Tuning a nanobody against a DUF6916 protein

An aspartate sits on a strand of the DUF6916 domain-containing protein from Pseudoalteromonas phenolica, with a glutamate next door and more acidic side chains close by. This patch is where our starting nanobody is modelled to sit. Every structure and outcome here comes from computation, with nothing measured at the bench.

The target: MPENEQQEIGDINFAQSLIKLSLESLKPMEGNTIEITSLTSNQSFKAQIDEVVIGKTEGKRWESFVIYLDVCPKQDVVLTQGYYRVNFNELGIYDLFSSPNSETELEFCFNFDKKLRAEEKALKTS

The starting nanobody: DVQLVESGGGLVQPGGSLRLSCAASESTFTSYSSAWYRQGPGEQRELVAVIFRSGDTYYADSVKGRFTISRDNAKNMVYLLMSNLRPEDTAVYYCNRRPNLPWGQGTQVTVSS

Residues are numbered sequentially along each chain, not by an antibody scheme. Each design edits the nanobody and is compared with the incumbent, the best version so far.

1. What do S33G and R53G together do to complex formation? In the nanobody's CDR1, S33 hydrogen-bonds to the target's D50 and D70, while R53 in CDR2 forms salt bridges with the target's E30 and D50. Complex formation is predicted to be strongly disfavoured. No reliable pose emerges. Glycine has no side chain to offer these acids, though the paired edits leave the blame undivided.

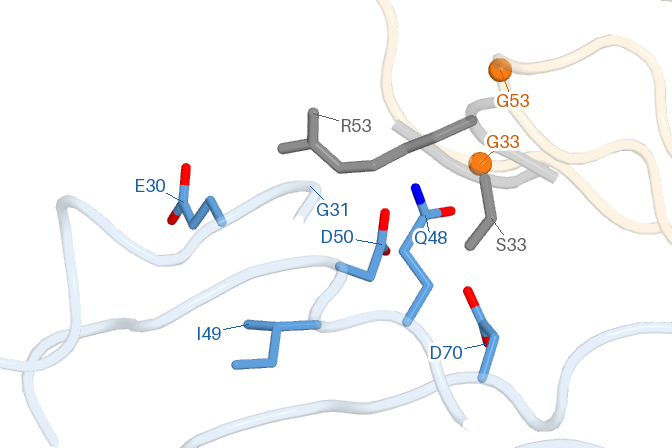
S33G and R53G near the target's E30, D50 and D70, with old side chains gray, new ones orange and target residues blue. Throughout, dashed lines are the polar contacts of just the one model drawn; the text counts only contacts that most of the models share.

2. Does the nanobody attach better after R98F? R98, in CDR3, makes salt bridges with the target's D50, E51 and E105 and rests against its Y68. No, it is predicted to attach far less well. The model cannot place it with confidence, probably because a neutral ring does nothing for the carboxylates that arginine paired with.

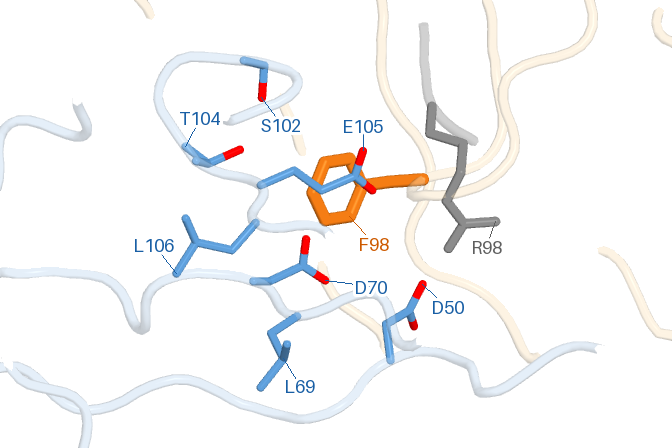
R98F beside the target's D50, D70 and E105.

3. What do F52Q and R97N do to affinity? F52 in CDR2 lies against the target's D70, P73 and T104, and R97 in CDR3 pairs with its E51. They lower predicted affinity sharply. With no trustworthy pose to inspect, either the lost hydrophobic surface or the lost charge could be responsible.

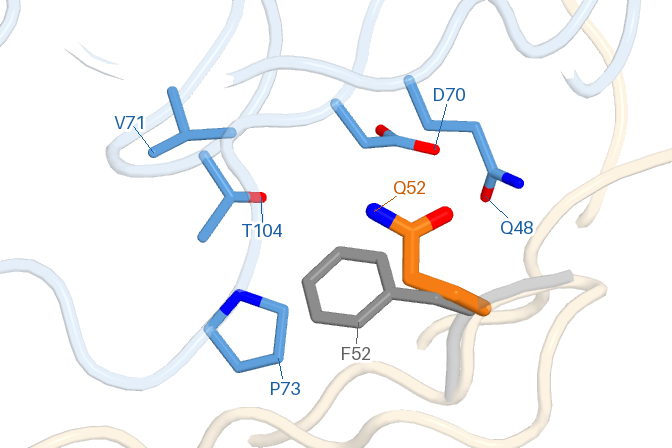
F52Q with the target's D70, P73 and T104.

4. With S33N, is binding tightened or loosened? The serine's hydroxyl is hydrogen-bonded to the target's D50 and D70. Greatly loosened, by the look of the prediction. The complex no longer settles into a credible arrangement. Asparagine can donate hydrogen bonds too, but its amide may be the wrong shape for this spot, and it brings no charge to compensate.

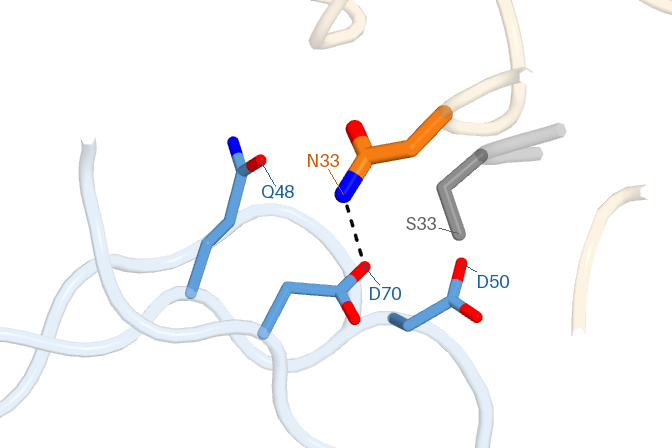
S33N near the target's Q48, D50 and D70.

5. Would F52N with R53P cost the nanobody some binding? These CDR2 neighbours cover the target's P73 and T104 on one side and its E30 and D50 on the other. Yes, much of the predicted binding is lost. The pose becomes uncertain. A ring and a positive charge disappear at once, and proline may also distort the loop, so there are several suspects.

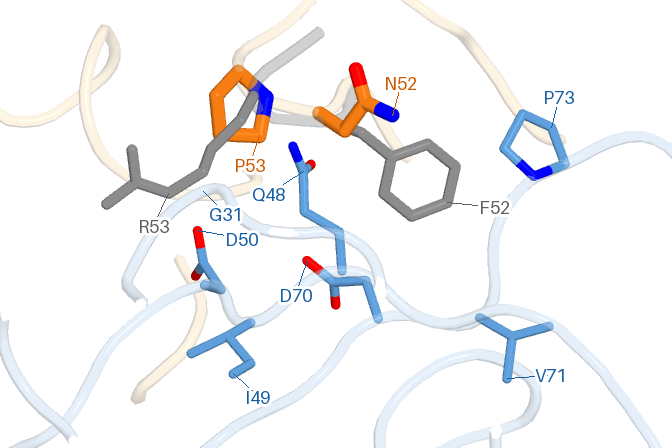
F52N and R53P with the target's Q48, D50, D70 and P73.

6. How does complex formation respond to R98I? The edit replaces the arginine that reaches the target's D50, E51 and E105. The complex is predicted to be much less favoured. Again there is no dependable pose. A branched hydrophobe fares like the aromatic one, which suggests that greasy bulk cannot stand in for arginine's charge and reach.

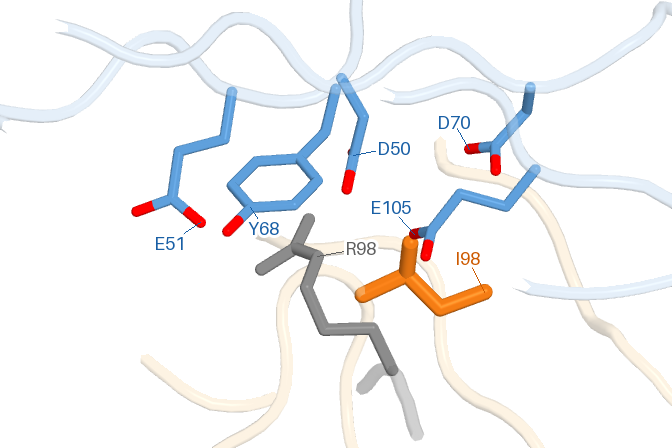
R98I among the target's D50, E51, Y68 and E105.

7. Is attachment any better after Y32H? Y32 in CDR1 leans on the target's D50 and E51. No, it is predicted to be about as before, and the incumbent stays. Histidine keeps that packing and adds a hydrogen bond to the backbone of D50. A new bond on a contact map does not guarantee a gain.

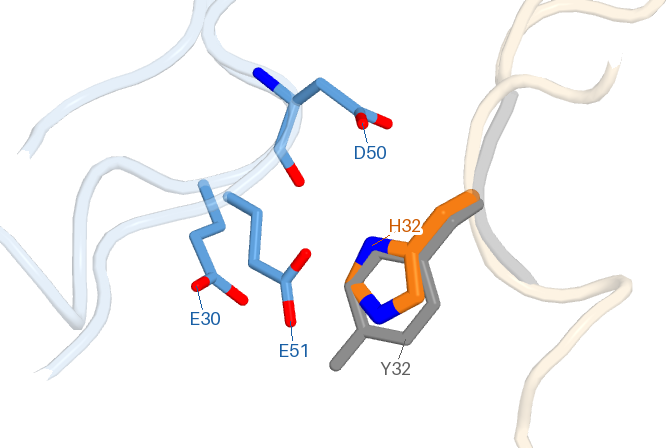
Y32H beside the target's E30, D50 and E51.

8. What happens to affinity with Y58N? Y58 in CDR2 rests on the target's loop residue T104. Predicted affinity falls steeply. The nanobody has no well-defined placement afterwards. The contact looks modest, but the broad ring may support this side of the interface in a way a short amide cannot.

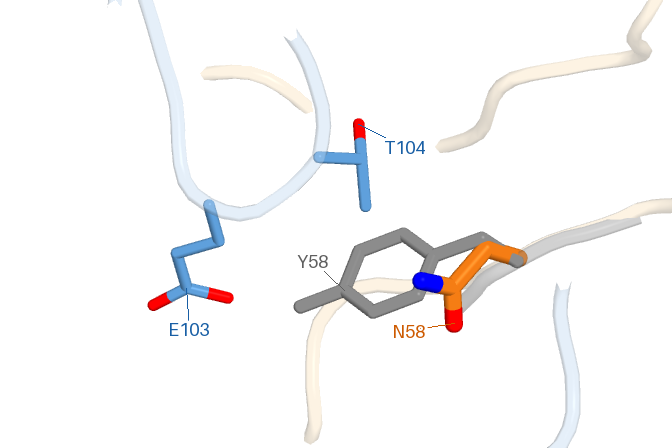
Y58N next to the target's E103 and T104.

9. Does N100D tighten binding or loosen it? N100 in CDR3 hydrogen-bonds to the target's Y68. It tightens binding in the model, and this design becomes the incumbent. D100 only grazes the target's K56 and Y68, but its neighbours shift. The nanobody's P99 now meets Y68, and R98 gives up its salt bridges to D50 and E105 while settling against E51 and V53. The gain may come from this repacking, perhaps helped by attraction to K56.

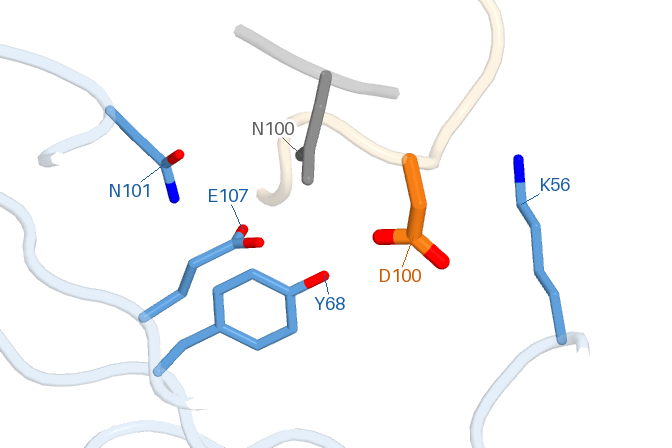
N100D with the target's K56, Y68, N101 and E107.

10. Does D56S sacrifice any binding? D56 in CDR2 touches the target's P73. Yes, a large loss is predicted. No convincing pose remains, and that small contact does little to explain why.

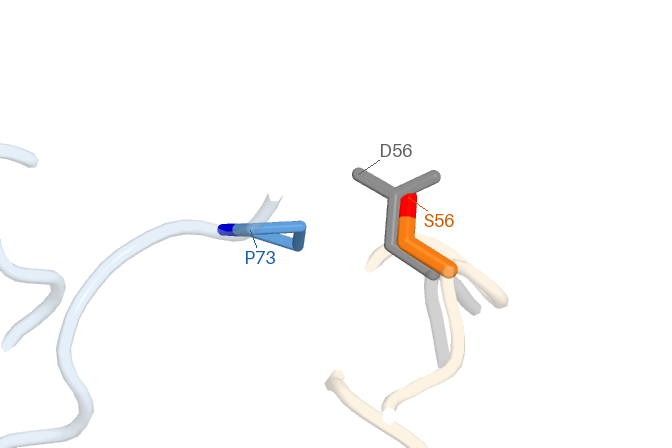
D56S beside the target's P73.

11. Do S33G and P99I favour the complex or disfavour it? S33 still bonds to the target's D50 and D70, and P99 in CDR3 lies against its Y68 and N101. The prediction heavily disfavours it. The model finds no secure docking. Glycine at 33 has now appeared in two poor designs, which is suggestive, though it had company both times.

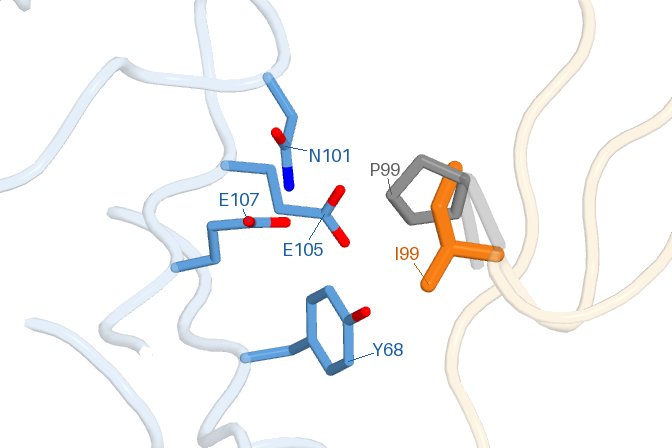
P99I near the target's Y68, N101, E105 and E107.

12. After S33K, does the nanobody attach better? The serine is a short, neutral partner for the target's D50 and D70. Yes, it is predicted to attach better, and K33 joins D100 in the incumbent. Lysine keeps the backbone hydrogen bond to D50, lies along D70 and forms salt bridges with D70 and E105. Its slender chain seems to deliver a charge to just the right place, including the glutamate that R98 let go in design 9.

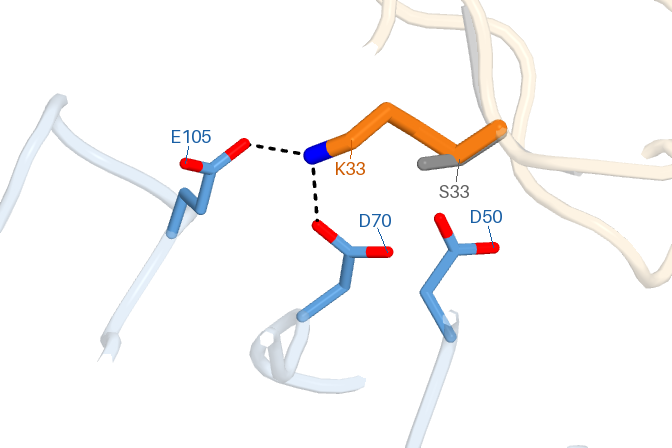
S33K with the target's D50, D70 and E105.

13. Where does K33N take affinity? The lysine is paired with the target's D70 and E105. Far down, according to the prediction. The pose cannot be trusted. Asparagine has now done badly in place of both serine and lysine, plausibly because it has neither the compactness of one nor the charged reach of the other.

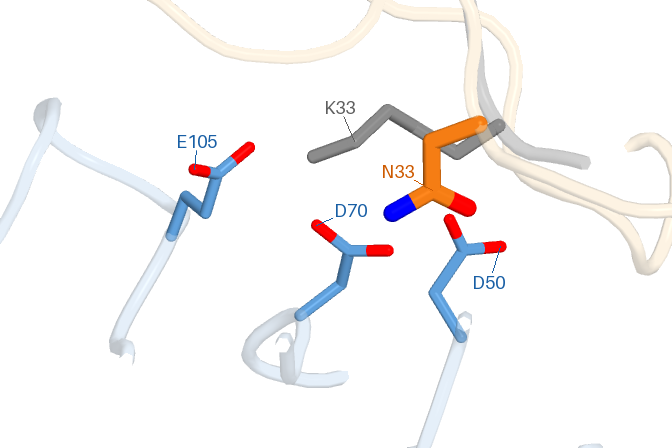
K33N facing the target's D50, D70 and E105.

14. Is binding tighter or looser with Y32F and R53P? Y32 sits against the target's D50 and E51, and R53 pairs with its E30 and D50. Much looser, the model suggests. It offers no firm pose. Phenylalanine removes only a hydroxyl and histidine was tolerated at 32, so the proline is the likelier cause, although this design does not isolate it.

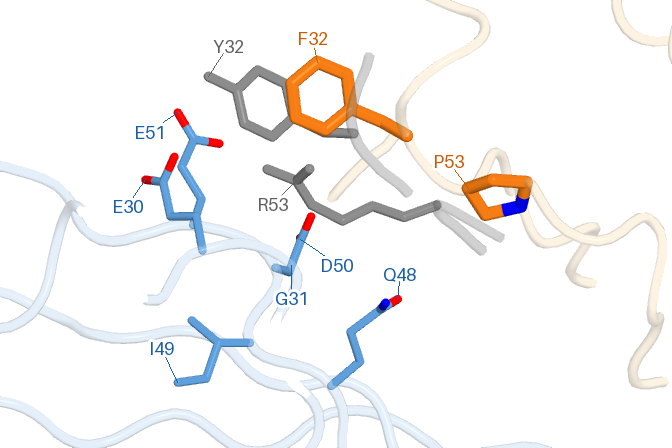
Y32F and R53P near the target's E30, Q48, D50 and E51.

15. Would R53H give up some binding? Besides its salt bridges to the target's E30 and D50, R53 bonds to the D50 backbone and touches G31 and Q48. Yes, predicted binding drops a long way. The placement is again unresolved. This time the edit stands alone, and the likely lesson is that a shorter, mostly neutral side chain cannot span these acids as arginine does.

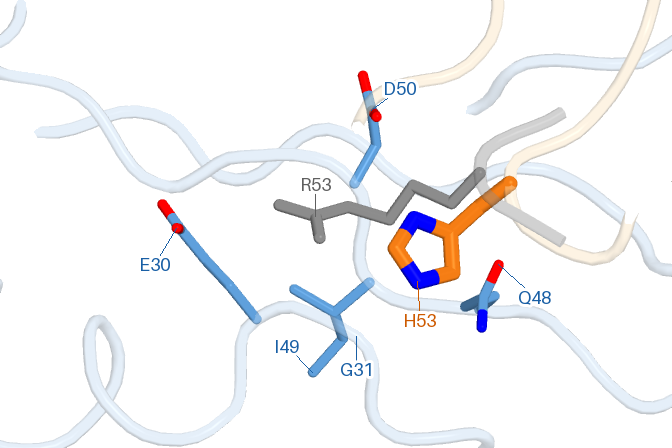
R53H with the target's E30, G31, Q48 and D50.

16. What is the effect of K33R with D100N on complex formation? K33 pairs with the target's D70 and E105, and in the current incumbent D100 hydrogen-bonds to its Y68. Formation is predicted to be strongly disfavoured. Yet R33 keeps those salt bridges and adds a hydrogen bond to the target's T104, while N100 still bonds to Y68. The nanobody's R98 returns to D50 and E105, and P99 leaves Y68, largely undoing the repacking of design 9. That reversal may matter, as may two arginines crowding the same acids, but the edits cannot be separated.

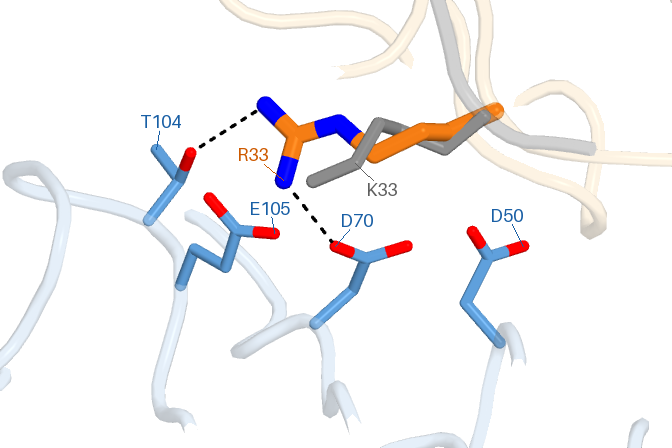
K33R among the target's D50, D70, T104 and E105.

17. Do Y32R and P99R improve attachment? Y32 contacts the target's D50 and E51, and P99 its Y68 and N101. No, attachment is predicted to be far poorer. R32 gains a salt bridge to the target's E30 but comes close to the like-charged K27. R99 bonds to the backbone of N101 and loses Y68, while R98 loses its packing on E51. Repulsion or a disturbed CDR3 could each be at fault, so extra positive charge is no general recipe even here.

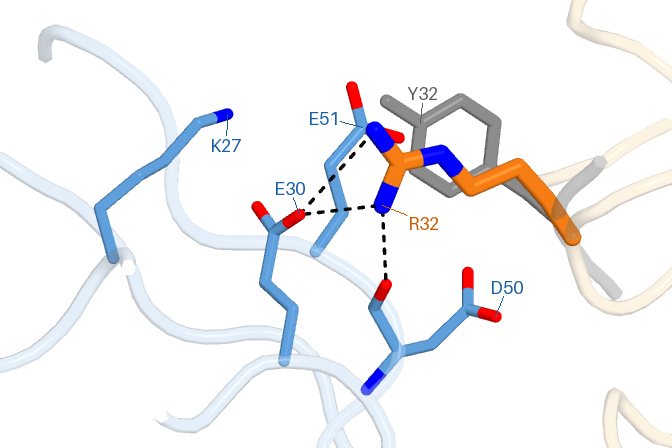
Y32R near the target's K27, E30, D50 and E51.

18. With F52I and T57I, does binding tighten or loosen? F52 lies on the target's D70, P73 and T104, while T57, also in CDR2, just brushes P73. It is predicted to tighten, and both edits enter the incumbent. I52 packs against the target's Q48, D70 and C72, and the nanobody's R53 and S54 gain hydrogen bonds to Q48, though R53 leaves G31. I57 still only skims P73. A smaller hydrophobe at 52 may let the loop approach the strand, but an indirect contribution from I57 remains possible.

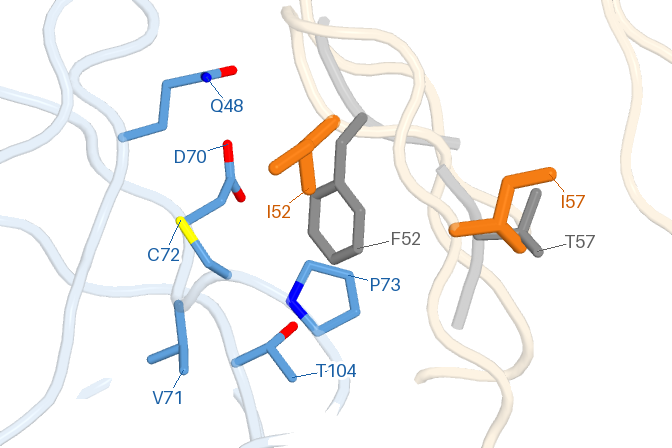
F52I and T57I with the target's Q48, D70, C72 and P73.

19. Would Y32S with P99I cost any binding? Y32 rests on the target's D50 and E51, and P99 on its Y68 and N101. No, predicted binding is retained at about the same level, and the incumbent stands. S32 hardly reaches the acids, and I99 keeps only N101. Those lost contacts appear dispensable here, which points further toward S33G as the trouble in design 11, although the background has changed since.

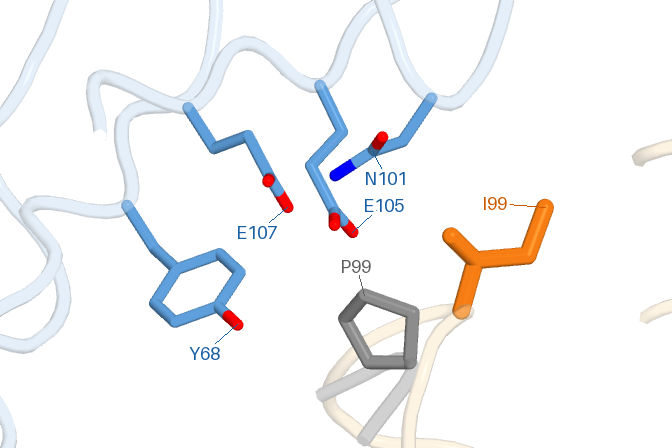
P99I beside the target's Y68, N101, E105 and E107.

The best design overall is design 18, which carries S33K, F52I, T57I and N100D. It has a confidently modelled interface and is predicted to bind far better than the starting nanobody.

Its sequence: DVQLVESGGGLVQPGGSLRLSCAASESTFTSYKSAWYRQGPGEQRELVAVIIRSGDIYYADSVKGRFTISRDNAKNMVYLLMSNLRPEDTAVYYCNRRPDLPWGQGTQVTVSS

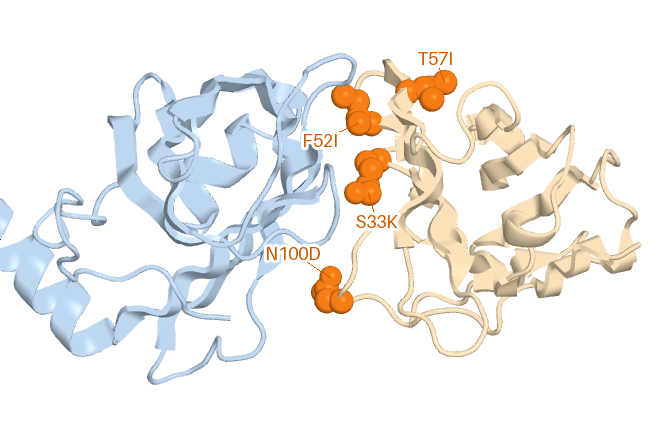
The whole final complex, with the target pale blue, the nanobody pale orange and the side chains that differ from the start shown as orange spheres.

So what does this target want? The predictions favour long, positive side chains aimed at particular acids: the nanobody's K33 at the target's D70 and E105, R53 at E30 and D50, and R98 at E51. R97 also pairs with E51, though it was never edited alone.

Around those charges, they favour a hydrophobe at nanobody position 52, with isoleucine beside the target's Q48, D70 and C72 in the best design, accompanied by I57. They also favour keeping Y58 on T104 and D56 on P73, and placing aspartate at 100 near Y68. The framework residues Y37 and L47 touch the target's E105 and S102 in the final model but are untested.

Positions 32 and 99 look more forgiving, although arginine at both together fares badly. The predictions argue against asparagine at 33 or 58, serine at 56, histidine at 53 and hydrophobes at 98. From paired edits only, they also caution against glycine at 33, amides at 52, and glycine or proline at 53. On this acidic face, where a charge lands seems to matter more than how much of it the nanobody carries.